Student: The target is a polymerase beta nucleotidyltransferase domain-containing protein from Chloroflexota.

Target sequence: MALDITPEQMAVYQATARRRRQQKAQALAARHQRAWQVAREGAQLLKERFGARRVVVFGSALFPEKFYVRSDVDLAVWGVPERLYYRAVSRLLSLDPGISVDLVEAELAPPELLATIEREGVVL

Starting nanobody, numbered sequentially: QVQLQESGGGLVQAGGSLRLSCAASGRTFSIISMGWFRQAPGTEREFVAAITWSSGSTYYADSVKGRFTISIDKAKNTVYLQMNSLKPEDTAVYYCAAHVRGRYGFQQLYWGQGTQVTVSS

In silico complex, binder last:
């Protein structure tokens, strides 16, 4: 087997690598757009149906280059009654089955974490 | 960091009973609440029941009130779902969920792998 790659073999490798990078970038961008749509729709739902006074999106949704599969949307919420937490989660998960959502009850967050959420998050 | 292990699913005749269990394990976490969801083929995952860890307050979907009872064993970090008077429409995969406070106070929601419950008519 020759260790020298022909110009034609090199072109195929480079084209394949470029296509894979572009496809990955497009998929991440599409997932980021869906995550933001879920966050905006989720915040509206939390305020309209579940008593939320304030909703802040934070975490990986704000930094798409750190975006990965585990949790696509992190929302901090104020004012949702304890009895409605899991019902709210149920409705949020139904917005887009391919987008995971974590819902943080801000009333239960320690002050240091809350300050980070308020400093780095986006009010919706 | 937190793993949820469901058990107790199976096949049961309508009118029968079944008890689900879900144990939480891992390092450096405390449980805020736990709950059960279910999903039948072609449907969305729906809330079934939840219980808060500190107060023991319970909450149920209307479709299961009076038939299902959620409870906990704090020493075992385990939630239970006693399902009585089962109906064919209760057939679904049942998922355990845990809302936990982890290291540094960060909250996170964990999910189990699911356990199948099949109610025959």
């Amino acid at each position: 087997m020759a260790l020298d790659i022909t110009p034609e073999q090199m072109a195929v490798y480079q084209a394949t690598a470029r296509r894979r990078r572009q496809q990955k970038a497009q998929a991440l961008a599409a997932r980021h757009q869906r995550a933001w749509q879920v966050a905006r729709e989720g915040a509206q739902l939390l305020k309209e149906r579940f008593g939320a006074r304030r909703v802040v999106v934070f975490g990986s949704a704000l930094f798409p280059e750190k975006f990965y599969v585990r949790s696509d949307v992190d929302l901090a919420v104020w004012g949702v009654p304890e009895r409605l937490y899991y019902r709210a989660v149920s409705r949020l998960l139904s917005l887009d089955p391919g987008i995971s959502v974590d819902l943080v009850e801000a009333e239960l967050a320690p002050p240091e974490l809350l300050a980070t959420i308020e400093r780095e998050g986006v009010v919706l | 960091q937190v793993q949820l292990q469901e058990s107790g699913g199976g096949l049961v005749q309508a009118g029968g009973s079944l008890r689900l269990s879900c144990a939480a394990s891992g390092r450096t976490f405390s449980i805020i609440s736990m709950g059960w969801f279910r999903q039948a083929p072609g449907t969305e995952r729906e809330f079934v029941a939840a219980i808060t860890w500190s107060s023991g307050s319970t909450y149920y979907a209307d479709s299961v009130k009076g038939r299902f009872t959620i409870s906990i064993d704090k020493a075992k970090n385990t939630v239970y779902l006693q399902m009585n008077s089962l109906k064919p429409e209760d057939t679904a995969v049942y998922y355990c969920a845990a809302h936990v406070r982890g290291r540094y106070g960060f909250q996170q929601l964990y999910w189990g792998q699911g356990t199948q419950v099949t109610v025959s008519s």

Tutor: However plausible, all structures and binding effects here are computed, not measured.

Student: The first design is Ser33Trp/His99Trp. The binder's Ser33 in CDR1 hydrogen-bonds to target Tyr86, and its His99 in CDR3 to target Tyr85 and Tyr86. Is affinity expected to increase?

Tutor: No, a large decrease is expected. No reliable binding pose emerges, perhaps because two bulky rings cannot fit against those tyrosines.

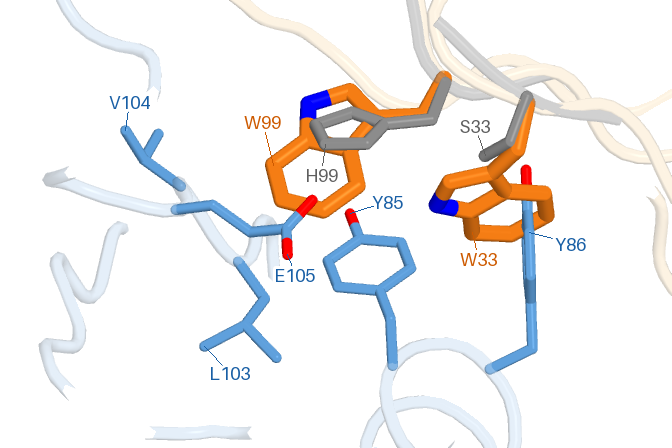
Ser33Trp/His99Trp overlaid on the earlier pose near target Tyr85 and Tyr86, with old side chains gray, new ones orange and target residues blue. Here and below, any dashes link polar atoms that lie close in one sampled model; the text follows the consensus of the predictions, so the two can differ.

Student: In CDR3, Arg101 hydrogen-bonds to target Leu108's backbone, and Gln108 grazes target Asp102. After Arg101Met/Gln108Arg, does the nanobody bind more or less avidly?

Tutor: More avidly, by prediction, so this becomes the current lead. Met101 rests against target Leu108, while Arg108 forms a salt bridge with target Asp102. Together these may outweigh repulsion from the target's nearby Arg70.

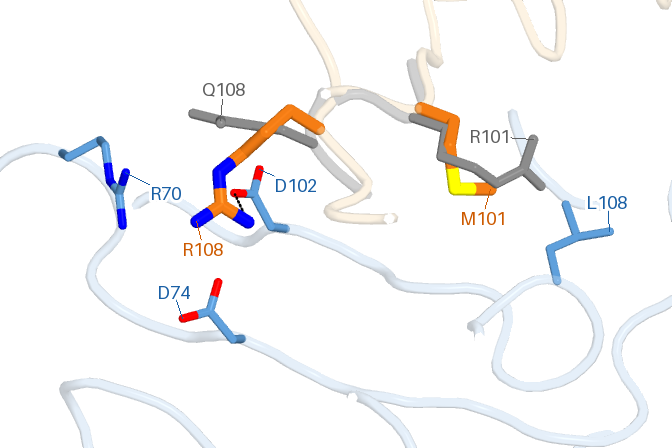
Arg101Met/Gln108Arg with target Arg70, Asp102 and Leu108.

Student: Binder Met34 brushes target Tyr86, Tyr59 in CDR2 lies against target Arg83, and His99 contacts target Tyr85, Tyr86 and Glu105. Any binding benefit from Met34Trp/Tyr59Asp/His99Met?

Tutor: None; it's a large predicted liability, with no dependable pose. Losing histidine's side-chain hydrogen bond may contribute, but the changes aren't separated.

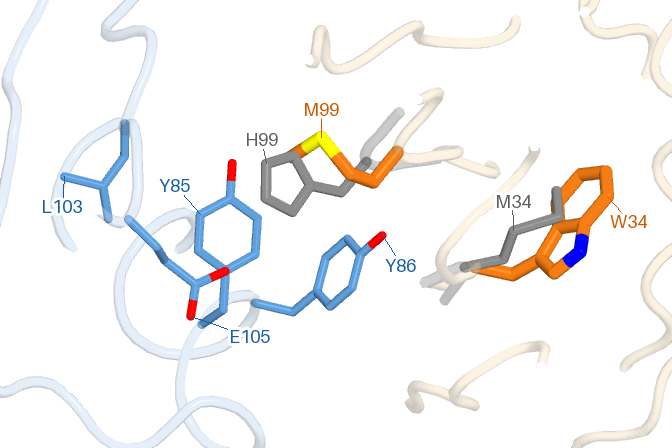
Met34Trp and His99Met with target Tyr85, Tyr86 and Glu105.

Student: Tyr59Phe/His99Pro/Gly105His revisits two of those positions and adds CDR3's Gly105, which skims target Pro110 and Leu113. Is it an improvement over the current lead?

Tutor: No, a big predicted step backward. Phe59 still meets target Arg83, but Pro99 contacts only target Tyr86, and His105 finds no steady partner. Adding proline and removing glycine may distort the loop.

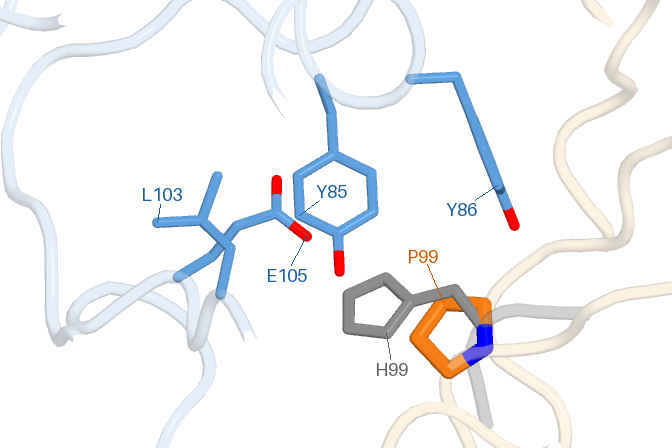
His99Pro with target Tyr85, Tyr86 and Glu105.

Student: Phe106 in CDR3 leans on target Leu113. How does Phe106Met affect the thermodynamic favorability of binding?

Tutor: It goes up in the prediction, making this the current lead. Met106 also meets target Leu113, so the contacts don't explain the gain; a flexible chain may simply fit better.

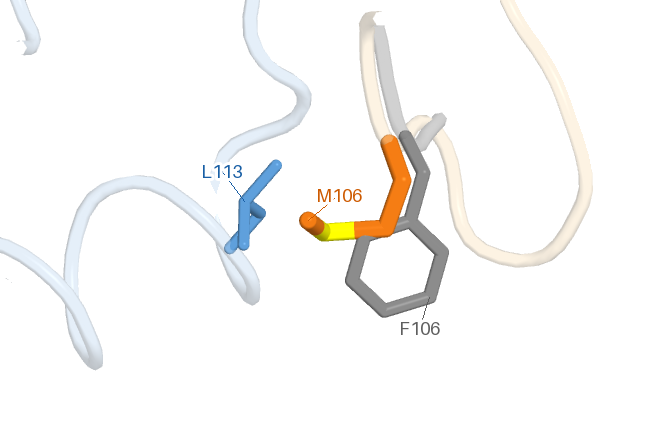
Phe106Met with target Leu113.

Student: Thr52 in CDR2 contacts target Glu82. In CDR3, Tyr104 grazes target Pro110, and Leu109 touches target Tyr86 and Val89, with a backbone hydrogen bond to Asp102. Is Thr52Ile/Tyr104Thr/Leu109Met expected to increase affinity?

Tutor: Yes, an increase is expected, and all three join the current lead. Their side chains keep the same partners and Met106 gains target Val104, although binder positions 99 and 109 lose backbone hydrogen bonds. Better nonpolar packing is plausible, but no single change earns the credit.

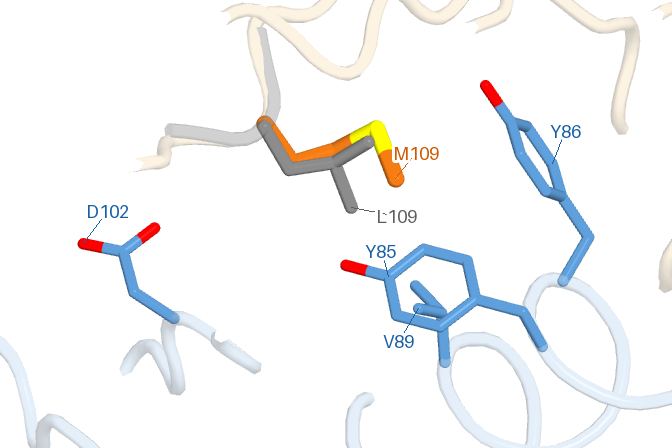
Leu109Met with target Tyr86, Val89 and Asp102.

Student: Gly35 in CDR1 lightly touches target Tyr86, as Thr104 does target Pro110. After Gly35Arg/Thr104Val, is binding more or less avid?

Tutor: Far less avid, as modelled, and no trustworthy pose appears. Arginine may lack room beside that tyrosine.

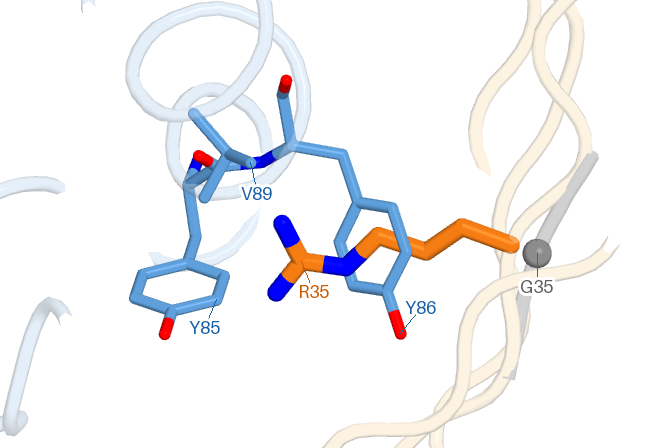
Gly35Arg overlaid on the earlier pose near target Tyr85, Tyr86 and Val89.

Student: Binder Ile52 meets target Glu82, His99 meets target Tyr85 and Glu105, and Met109 meets target Tyr86 and Val89. Any benefit from Ile52Arg/His99Arg/Met109Leu?

Tutor: None; it's a predicted liability. The arginines form salt bridges with target Glu82 and Glu105, but Leu109 hardly reaches the target. The charge pairs may not repay the lost packing and the cost of shedding water.

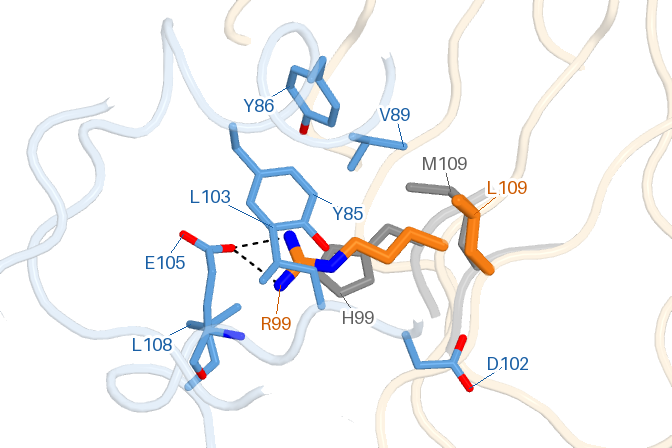
His99Arg and Met109Leu with target Tyr85, Tyr86, Val89 and Glu105.

Student: Is Gly105Val, at the binder glycine skimming target Pro110 and Leu113, an improvement?

Tutor: No, a predicted step backward. Val105 makes no lasting contact, Met101 shifts from target Leu108 to Pro110, and Met106 leaves target Phe58 and Val104. Glycine may allow a loop shape that valine resists.

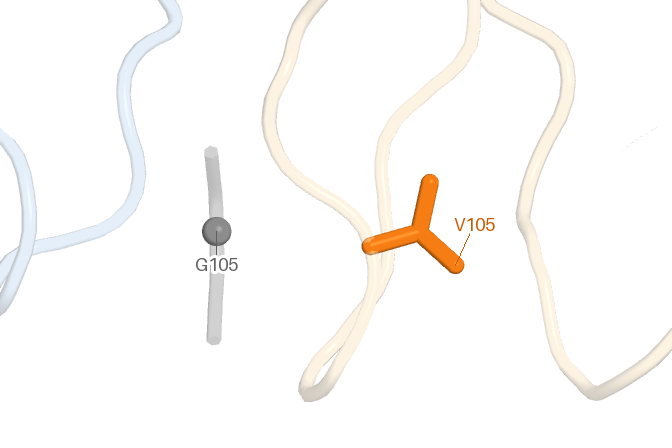
Gly105Val, with the old binder overlaid on the new pose.

Student: Binder Met34 now makes a backbone hydrogen bond to target Tyr86. How does Met34Trp alone affect the favorability of binding?

Tutor: It is essentially unaffected in the prediction, so the current lead stays. That bond survives, and His99 regains its own to target Tyr86. Position 34 probably contributes through its backbone.

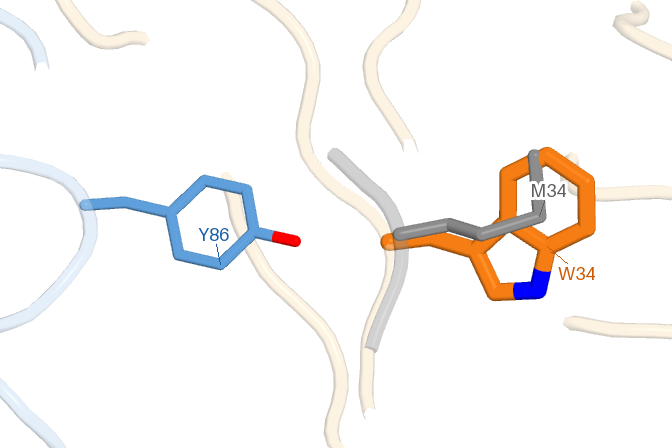
Met34Trp with target Tyr86.

Student: Is Gly105Asp, again at the binder's light contact with target Pro110 and Leu113, expected to increase affinity?

Tutor: No, a decrease is expected. Asp105 settles against target Pro110, but Met101 loses target Leu108 and Met106 loses target Val104, again suggesting a shifted loop.

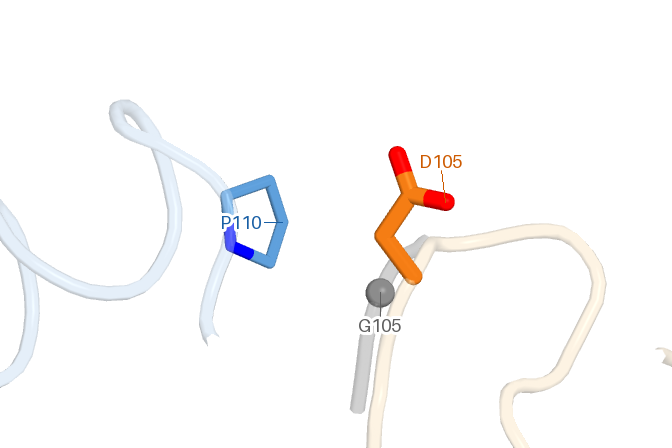
Gly105Asp with target Pro110.

Student: Ala98Phe/Gly105Met changes that glycine and a CDR3 alanine that brushes target Tyr86. More or less avid?

Tutor: Less avid, by prediction. Phe98 gains no real contact, while Met105 meets target Pro110, and the same neighboring contacts disappear as with aspartate. Losing glycine may matter more than what replaces it.

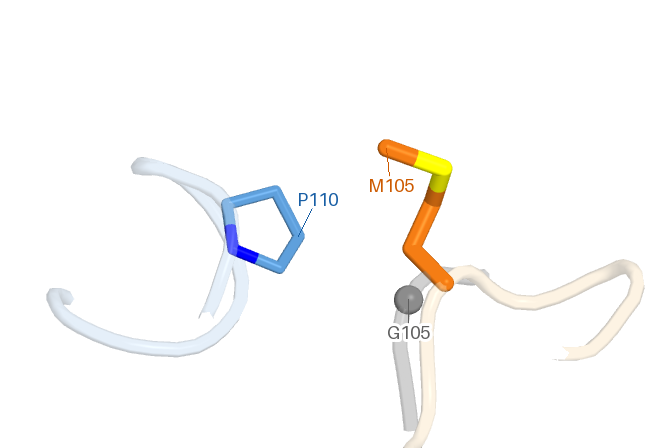
Gly105Met with target Pro110.

Student: Binder Met101 rests on target Leu108. Any benefit from Met101Asn?

Tutor: No predicted benefit, no harm, so methionine stays. Asn101 hydrogen-bonds to target Leu108's backbone and touches Pro110, and His99 bonds to target Glu105. These gains may offset Met106 leaving target Phe58 and Val104.

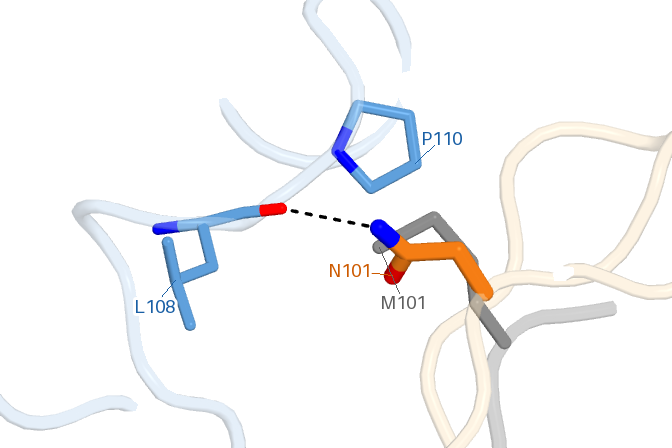
Met101Asn with target Leu108 and Pro110.

Student: Binder Ile52 contacts target Glu82, and Met106 now nestles among target Phe58, Asp74, Val104 and Leu113. Is Ile52Trp/Met106Leu an improvement?

Tutor: No, it's predicted to be on par and isn't kept. Trp52 adds target Tyr85 and Tyr86, but Leu106 retains only target Leu113, and binder Arg108 loses its salt bridge. Gains and losses may cancel.

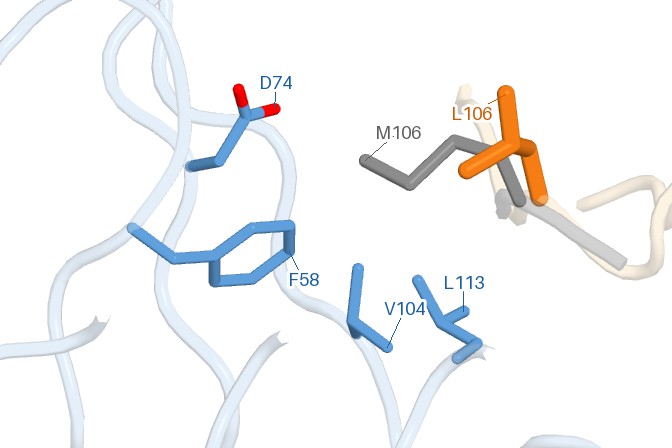
Met106Leu with target Phe58, Asp74, Val104 and Leu113.

Student: Binder His99 hydrogen-bonds to target Tyr85 and lies against Glu105. How does His99Trp alone affect the favorability of binding?

Tutor: It goes down sharply in the prediction. Trp99 presses on target Tyr85, Tyr86 and Val89, but loses both interactions you name. Extra nonpolar contact apparently cannot replace histidine's compact, polar fit.

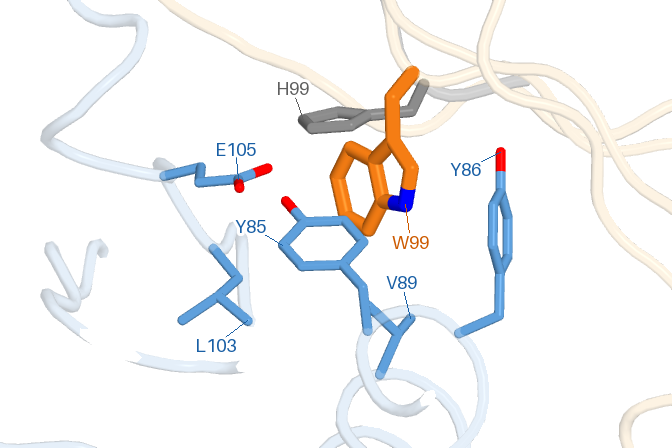
His99Trp with target Tyr85, Tyr86, Val89 and Glu105.

Student: Binder Gly35 grazes target Tyr86, and Arg108 pairs with target Asp102. Is Gly35Ile/Arg108Ile expected to increase affinity?

Tutor: No, a large decrease is expected. The salt bridge disappears, and although Ile35 and Ile52 now meet target Tyr86, binder Ser33, Met34 and Phe37 lose interactions with it. Crowding and the lost charge could both matter.

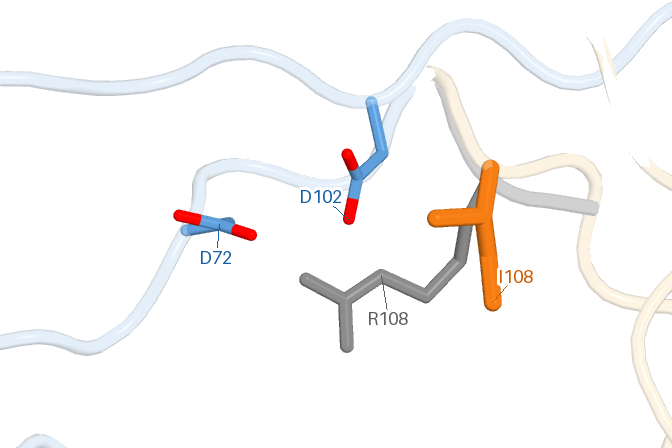
Arg108Ile with target Asp72 and Asp102.

Student: Binder Tyr59 contacts target Glu82 and Arg83, His99 contacts target Tyr85 and Glu105, and Gly105 skims target Pro110. After Tyr59Asp/His99Glu/Gly105Ser, is binding more or less avid?

Tutor: Far less avid, as computed. Asp59 trades its old partners for a salt bridge with target Arg87, and Ser105 makes only glancing contact. Glu99 loses the hydrogen bond to target Tyr85 and sits near target Glu105, where repulsion probably contributes.

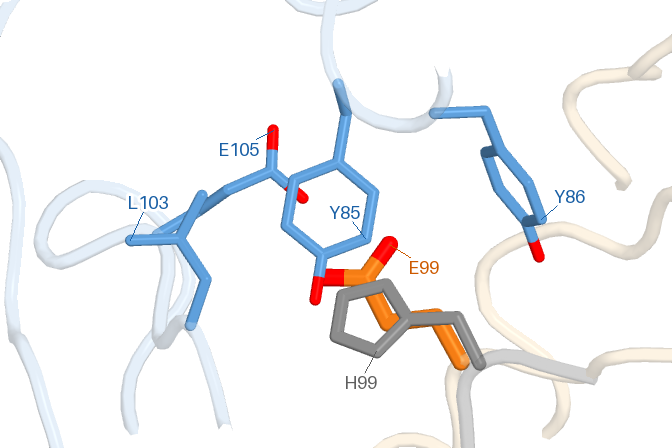
His99Glu with target Tyr85, Tyr86 and Glu105.

Student: Any benefit from Met101Ile, where the binder rests on target Leu108?

Tutor: Neither benefit nor harm is predicted, so the current lead stays. Ile101 scarcely reaches that leucine, suggesting this contact is dispensable.

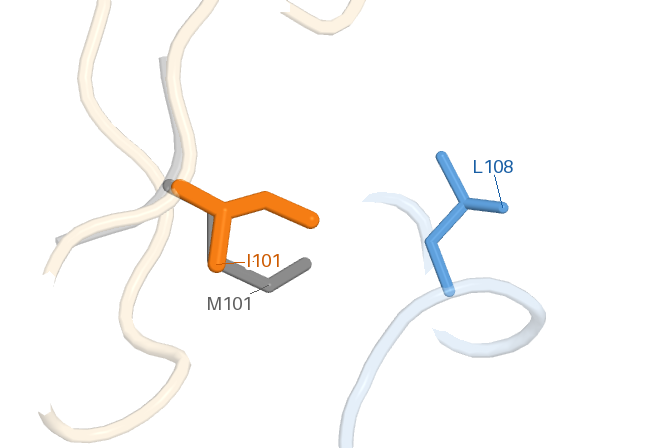
Met101Ile with target Leu108.

Student: Which design is best overall?

Tutor: Arg101Met/Gln108Arg, Phe106Met and Thr52Ile/Tyr104Thr/Leu109Met together give a confidently modelled interface and far better predicted binding than the start.

Final sequence: QVQLQESGGGLVQAGGSLRLSCAASGRTFSIISMGWFRQAPGTEREFVAAIIWSSGSTYYADSVKGRFTISIDKAKNTVYLQMNSLKPEDTAVYYCAAHVMGRTGMQRMYWGQGTQVTVSS

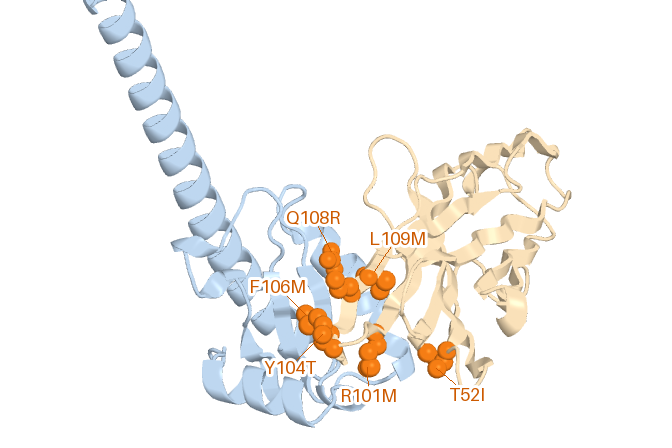
The final complex, with the target pale blue, the binder pale orange and the changed side chains as orange spheres.

Student: What does this target want from a binder?

Tutor: The predictions favor a close fit around target Tyr86, supplied by binder Ser33, Phe37, Phe47, Ala50 and Met109. Along that helix, binder Ile52 and Tyr59 cover target Glu82, and framework Trp111 covers target Val89 and Leu93.

In CDR3, they favor histidine at 99 to hydrogen-bond with target Tyr85, flexible methionine at 106 against target Val104 and Leu113, and probably a positive charge at 108 facing target Asp102. Binder positions 34 and 101 look more tolerant.

They argue against replacing binder His99 or Gly105: every design doing so fares worse, including single changes. Bulk at binder Gly35 also looks risky, though it appears only alongside other changes. An added salt bridge or larger ring is no assurance of better predicted binding when existing contacts are given up.